The target is the ATP-binding protein of an ABC transporter for cobalamin/Fe3+-siderophores, from Psychromonas.

Target sequence: MSPLSCTKLAFSYDKKPLLTDINLDFKTGQFVGLIGANGSGKSTLLQLLLGLIKQQSGSVNLNGVNIHAQKRRDIAKQLAFVPQSIELPYAFTVQALVAMGRNPYLGPFELETAEDTRIIQEAMLKTDIIHLKTRSVTTLSGGEKQRVIIARALAQQAATILLDEPIASLDICHQIETLQLIQSLTQSGKLAITALHDLNLAASYCDRLILLGETEFNHGAGKANSGRTIIADGTPEQVLNQKNLSTYFSINADIIKINNKISLANISPVKKD

Starting binder: MTEEEKKELKEILKQLPKETEKNFGKVEELVEEGEIEKAKKHLEKFGVMLVHILYWINEIIFGNEDYSEFYINYGF

Computed backbone of the complex, before any changes:
């Protein structure tokens, strides 16, 4: 059974199409990279798949059930989200923020059980932040904050995790550590769908890439606005080809193969004459 | 809102003042006993509960419509 899928998904802001005809079907254990130029709709697609915003048409199914027919707390047991950043009005400790991942399992006034405490601590151990548990989140580095957000998502014990540019603010060492953590989650059977900007890191870690972009046939009388759709969906080698690099990223690159994975070298912008 | 959702909201709103009095009362007790670190931990635990209660209220009142910023920030 597909843990997450969408069919003929379309979305508009103020009648301006952003996404059109999105058809996706995911499988457990996949490390999926969602790529595309800035403004291509990656974050919007993630929010649609989370059920946080409602599509104009089409459907999103979570474990075979329409996501908008489910309560948010039931969705949160099946699906977790790691945003690029969070804003909190109070300086919670690391332990308190991670504990919020157990909220879907508790009634409004229920206290954490011993099992919840165990799950929270396991999440902090898996993300290497347990030594920070009494620290205020506001005192943490960007890398430490990102690990805390991932730990909160892990405390939900959801089989699917969506991540919106989880490495964007990190130095290279923390970027690699974060991607290796996500990879370990998918190797244990989770589905991870990760919006990524860095094409080489996406190619190195993801089993599958999904390229969002605008088709060449977006025209009619005047400028027809058809929005973005799935341009390519496949292995990194299938998706990161010369046509797609030039058309959707405006770059030229040497595509080389290192250890059966592709890498982009000698990257330069495409000149417009 | 369904009639069941209205009933659920009423029960939350009825219980919230009692839980507030109980939890702030516990914080006050710990401060008077000089147990400041325990008071801080209890206050934070109550803060987590309040966030949780807000997500229940938001789900009932707003459903899934246009409250995505809250869910993003608090990890639903």
């Amino acid at each position: 059974m597909s843990p997450l899928s969408c069919t003929k998904l379309a979305f508009s802001y103020d009648k301006k199409p952003l996404l059109t005809d999105i058809n996706l079907d995911f499988k457990t254990g996949q490390f999926v990279g969602l790529i595309g130029a800035n403004g291509s709709g990656k974050s919007t697609l993630l929010q649609l798949l989370l059920g946080l915003i409602k599509q104009q048409s089409g459907s999103v199914n979570l474990n075979g059930v329409n996501i908008h027919a489910q309560k948010r707390r039931d969705i949160a047991k099946q699906l977790a989200f790691v945003p690029q950043s969070i804003e909190l009005p109070y300086a919670f400790t690391v332990q308190a923020l991670v504990a919020m991942g157990r909220n879907p399992y508790l009634g409004p006034f229920e206290l954490e059980t011993a099992e919840d405490t165990r799950i929270i601590q396991e999440a902090m151990l898996k993300t290497d932040i347990i030594h920070l548990k009494t620290r205020s989140v506001t005192t943490l580095s960007g890398g430490e904050k990102q690990r805390v957000i991932i730990a909160r998502a892990l405390a939900q014990q959801a089989a699917t995790i969506l991540l919106d540019e989880p490495i964007a603010s990190l130095d290279i060492c923390h970027q690699i550590e974060t991607l290796q953590l996500i990879q370990s989650l998918t190797q244990s059977g989770k589905l991870a769908i990760t919006a990524l900007h860095d094409l080489n890191l996406a190619a190195s870690y993801c089993d599958r890439l999904i390229l969002l972009g605008e088709t060449e046939f977006n025209h009619g009388a005047g400028k027809a606005n058809s929005g973005r759709t799935i341009i390519a969906d496949g292995t990194p080698e299938q998706v990161l080809n010369q046509k797609n690099l030039s058309t959707y990223f405006s770059i030229n690159a040497d595509i080389i193969k290192i250890n059966n994975k592709i890498s982009l070298a000698n990257i330069s912008p495409v000149k417009k004459d | 809102m369904t009639e069941e959702e209205k009933k659920e909201l009423k029960e939350i709103l009825k219980q919230l003042p009692k839980e507030t009095e109980k939890n702030f009362g516990k914080v006050e007790e710990l401060v008077e006993e000089g147990e400041i670190e325990k008071a801080k931990k209890h206050l934070e635990k109550f803060g987590v509960m309040l966030v949780h209660i807000l997500y229940w209220i938001n789900e009932i009142i707003f459903g899934n419509e246009d409250y995505s910023e809250f869910y993003i920030n608090y990890g639903f």

All structures and binding outcomes here are computed, and none has been tested by experiment.

The binder bearing H52→N is predicted to engage the target more tightly than the starting design does. In the binder's second helix, histidine packs against the target's N103 and its L106–P108 loop. Asparagine keeps only the N103 packing, yet still hydrogen-bonds to the backbone of L106 and G107. A compact amide may simply fit that backbone better than a ring. This variant becomes the baseline.

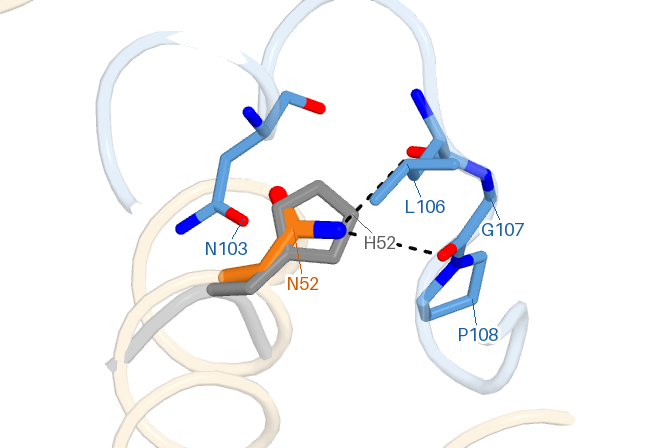
H52→N beside the target's N103 and L106–P108, with the old side chain gray, the new one orange and target residues blue. Each close-up shows one of several predicted models, with close polar atoms joined by dashes; the text goes by what most predictions agree on, which may be fewer bonds.

For mutant L43→F/I53→V/D66→S, predicted binding is preserved. In the second helix, phenylalanine reaches the target's Y90, while valine covers the target's P108 and F109 as isoleucine did. Binder loop position 66 has no lasting contact either way. The added aromatic contact brings no net gain, and the baseline stays.

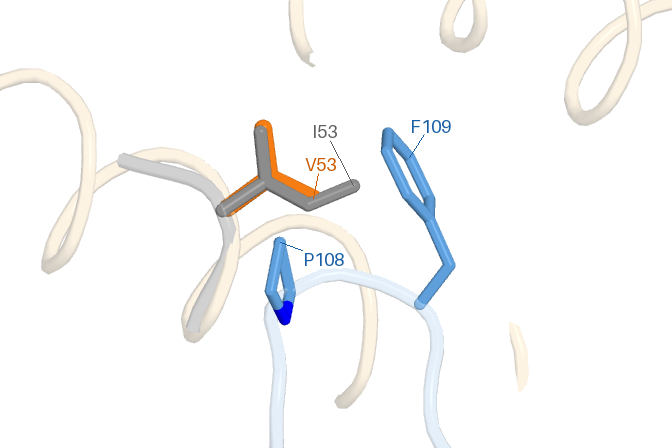
I53→V beside the target's P108 and F109.

All told, the V51→I/N64→D/N73→K variant is expected to bind no differently. Isoleucine, like valine, rests on the target's M100, and the loop aspartate forms a salt bridge with the target's K54. In the third helix, lysine trades asparagine's contacts with the target's E87 for packing on neighboring L88. Gains and losses may cancel, and we keep none of these mutations.

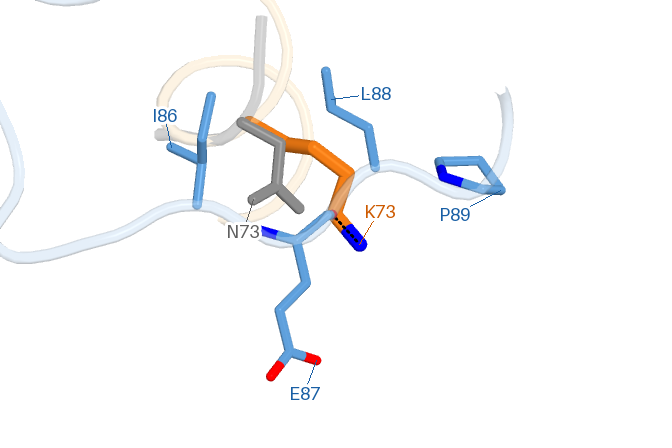
N73→K beside the target's I86–P89.

The modeled complex suggests that I72→L leaves binding essentially unchanged. This third-helix isoleucine sits on a hydrophobic patch formed by the target's L52, F81 and P83. Leucine holds only F81, which appears to be enough here. The baseline keeps isoleucine.

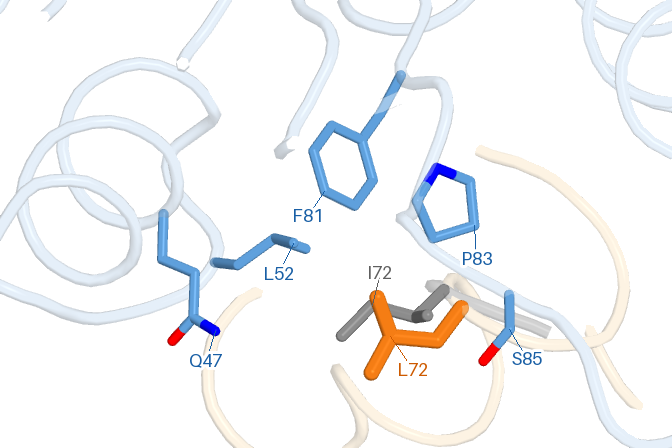
I72→L near the target's L52, F81 and P83.

The binder bearing I12→V/Q15→V/N64→Y is predicted to engage the target less tightly than the baseline does. Both first-helix valines still touch the target's F109, but the shorter side chain at 12 loses P108. Tyrosine packs on the target's H68 and R72 and hydrogen-bonds to the H68 backbone. Thinner coverage of the proline could be the cost, though we cannot separate the mutations.

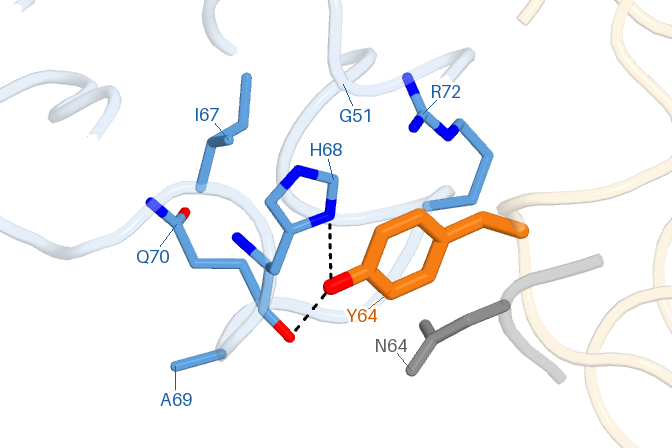
N64→Y near the target's H68 and R72, with the old binder laid onto the new pose.

With mutant D66→I, computed binding holds level. Neither side chain makes steady contact with the target, which probably explains why this loop position accepts such different chemistry. Packing against the target's K71 and L52 slips elsewhere, without evident cost. Aspartate stays.

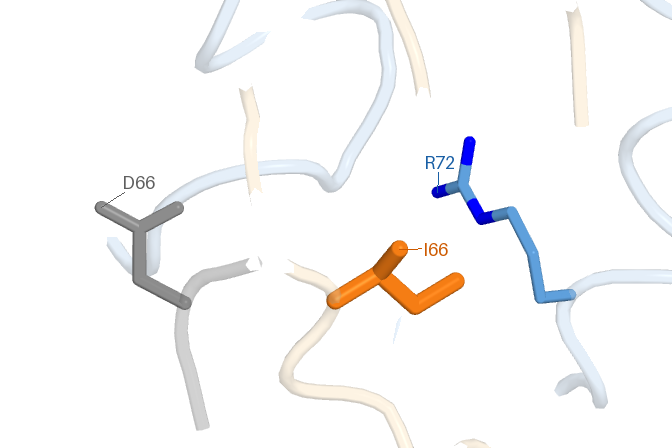
D66→I and the target's R72, with the old binder laid onto the new pose.

Taken together, Q15→N/L16→N/I72→K gives far weaker predicted binding. Asparagine 15 still meets the target's F109, but asparagine 16 only grazes the ring that leucine packed against. Lysine keeps the target's F81 and P83, loses L52, and brings a charge to that hydrophobic patch. Making both nonpolar contacts polar is a plausible cause, although either change might dominate.

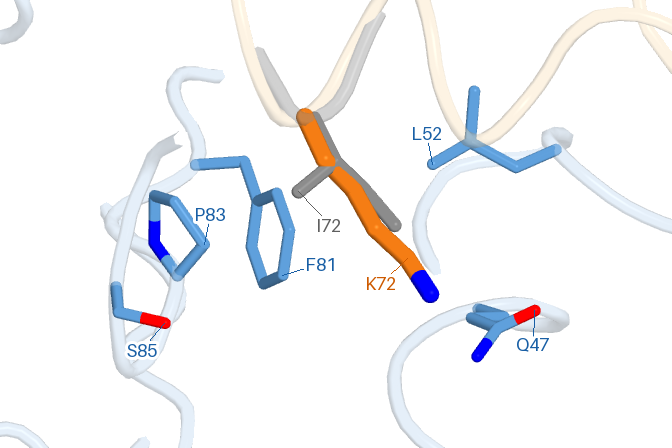
I72→K near the target's L52, F81 and P83.

Modeling suggests that Y55→L/N73→K/G75→V does not appreciably change binding. In the second helix, leucine largely gives up tyrosine's packing on the target's R72 and R73. Lysine again loses the target's E87 while keeping the backbone hydrogen bond to R152. Near the binder's C terminus, valine adds packing on the target's P104, perhaps compensating. The baseline stands.

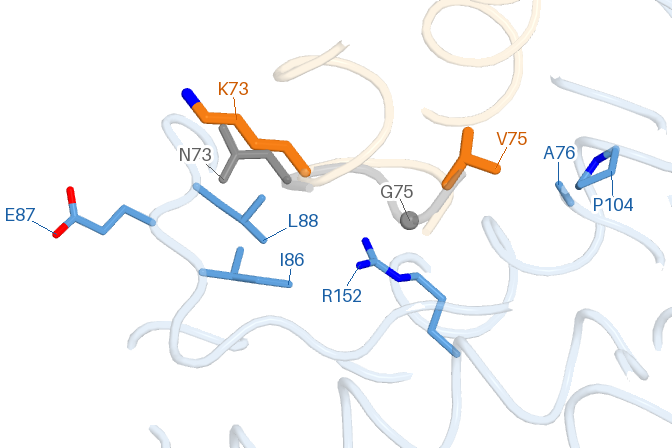
N73→K/G75→V among the target's E87, L88, P104 and R152.

The binder bearing G47→M/Y55→E/E59→W is expected to engage the target about as tightly as the baseline does. Methionine extends from the second helix to the target's Y90 and F92. Tryptophan still packs on the target's K71 and R72, but loses glutamate's hydrogen bond to the R72 backbone and its salt bridge with R73. The new glutamate at 55 takes over that bridge, so relocating the charge may explain the tie. We carry nothing forward.

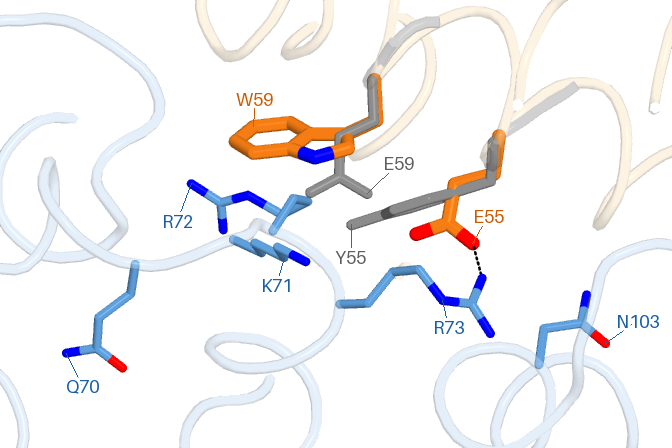
Y55→E/E59→W beside the target's K71, R72 and R73.

For mutant I72→M, predicted binding is maintained. Methionine leaves the target's L52 and P83, reaches Q47, and stays on F81. Like leucine, it suggests that this patch accepts different nonpolar shapes. Isoleucine remains in the baseline.

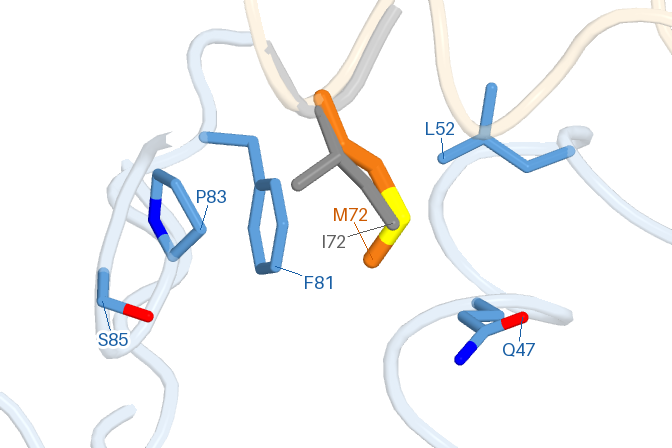
I72→M near the target's Q47, L52, F81 and P83.

Overall, the N64→D/Y67→L/F76→Y variant is computed to bind more strongly. Neither loop residue, 64 or 67, settles against the target. The terminal tyrosine moves from phenylalanine's place on the target's A76 and P104 to N103, and its backbone hydrogen-bonds to the target's R72.

Elsewhere, the binder's V48 and N52 gain hydrogen bonds with the target's N103, and the binder's K45 pairs with the target's E112, while some contacts with the target's K71, T93 and M100 lapse. A richer polar network around N103 may underlie the gain, but no single mutation can take the credit. All three enter the baseline.

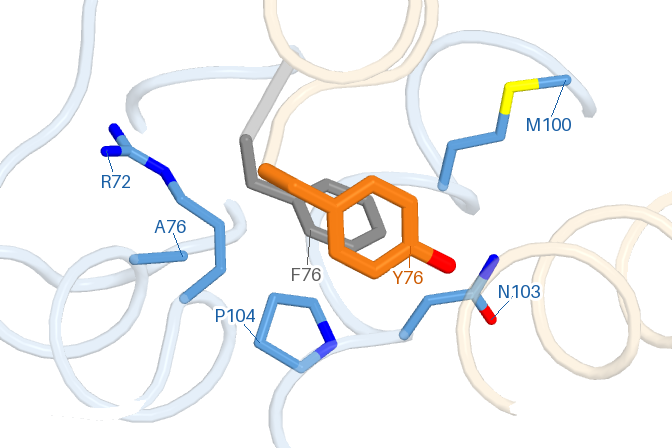
F76→Y among the target's R72, A76, N103 and P104.

In the modeled complex, G47→M alone has no real effect on binding. Methionine packs on the target's Y90, where glycine made no steady contact, but the salt bridge to the target's E112 and packing on A99 disappear. Reaching Y90 again yields no net benefit, so glycine stays.

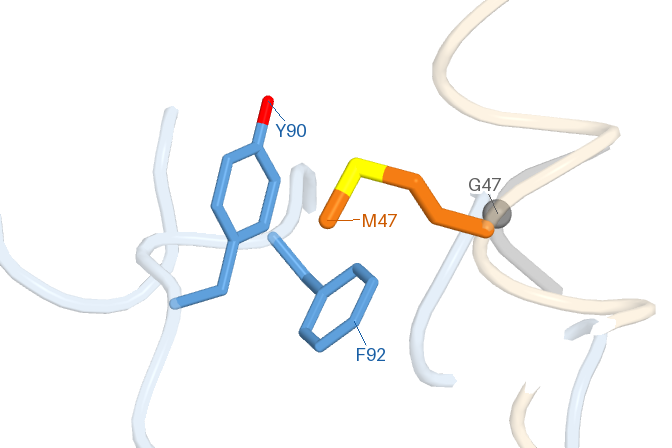
G47→M near the target's Y90 and F92.

The binder bearing I72→V is predicted to hold the target as tightly as the baseline does. The smaller side chain loses the target's L52 but retains F81 and P83, and the backbone hydrogen bond to R152 survives. Contact with L52 from this position looks dispensable. The baseline is unchanged.

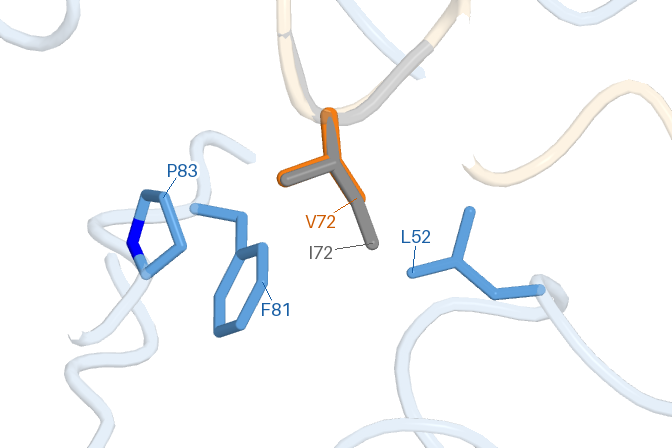
I72→V near the target's L52, F81 and P83.

Mutant I12→M shows about the same computed binding. Unlike the earlier valine, methionine spans both the target's P108 and F109, as isoleucine does. This fits a preference for a nonpolar side chain with enough reach. We retain isoleucine.

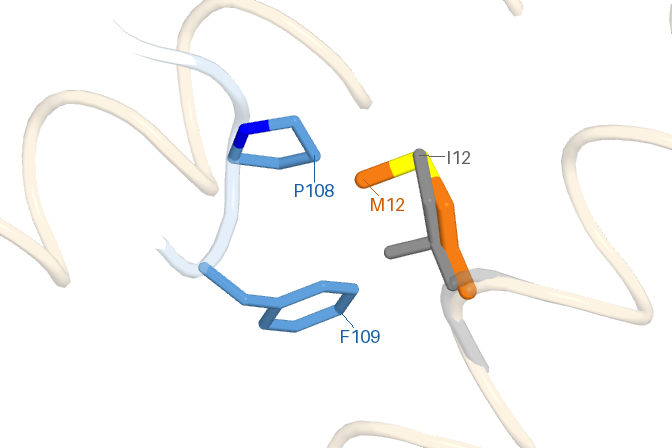
I12→M beside the target's P108 and F109.

All told, the E19→Y/S68→D/Y71→W variant is predicted to bind far more weakly. First-helix tyrosine meets the target's F109 as glutamate did, but the binder's L16 loses that ring, and the salt bridge to the target's E112 goes too. In the third helix, aspartate scarcely reaches the target's L52, which serine packed against, while tryptophan keeps tyrosine's contacts with the target's L52 and R72. Crowding at F109 or charge beside L52 could be responsible, though the contacts do not settle it.

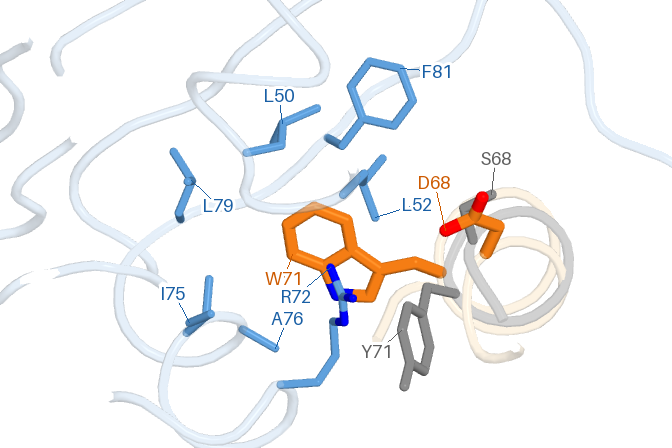
S68→D/Y71→W near the target's L52, R72 and F81.

The best design is therefore H52→N/N64→D/Y67→L/F76→Y, with a confidently modeled interface and much stronger predicted binding than the start.

Final binder: MTEEEKKELKEILKQLPKETEKNFGKVEELVEEGEIEKAKKHLEKFGVMLVNILYWINEIIFGDEDLSEFYINYGY

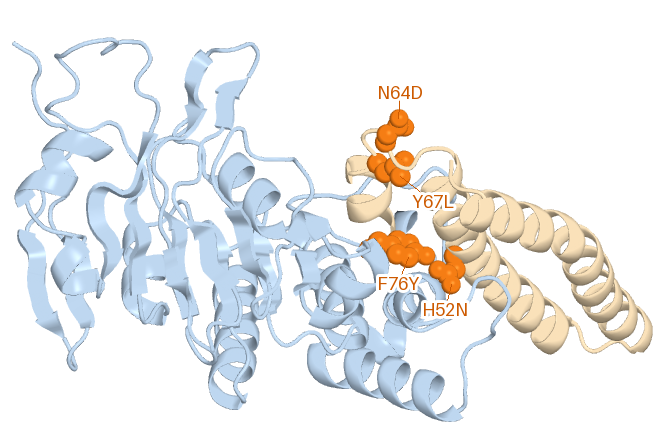
The final complex, with the target pale blue, the binder pale orange and side chains that differ from the start as orange spheres.

So what does this target want? The predictions favor nonpolar cover for its P108–F109 loop, supplied by binder positions 12, 16, 49, 53 and 56. At the center, they favor asparagine at binder position 52, hydrogen-bonding to the backbone of the target's N103, L106 and G107, with the binder's V48 and Y74 on the target's M100. Tyrosine at 76 accompanies a gain, though only alongside N64→D/Y67→L. Binder position 72 accepts isoleucine, leucine, methionine or valine against the target's F81, and aromatic residues at 55, 56 and 71 line the target's R72 and R73.

The predictions offer little reward for reaching the target's Y90 or changing binder position 66. With the caveat that each loss involves several mutations, they argue against shortening binder residues 12 and 15, making 16 polar, putting charge at 68 or 72, and enlarging 19 and 71.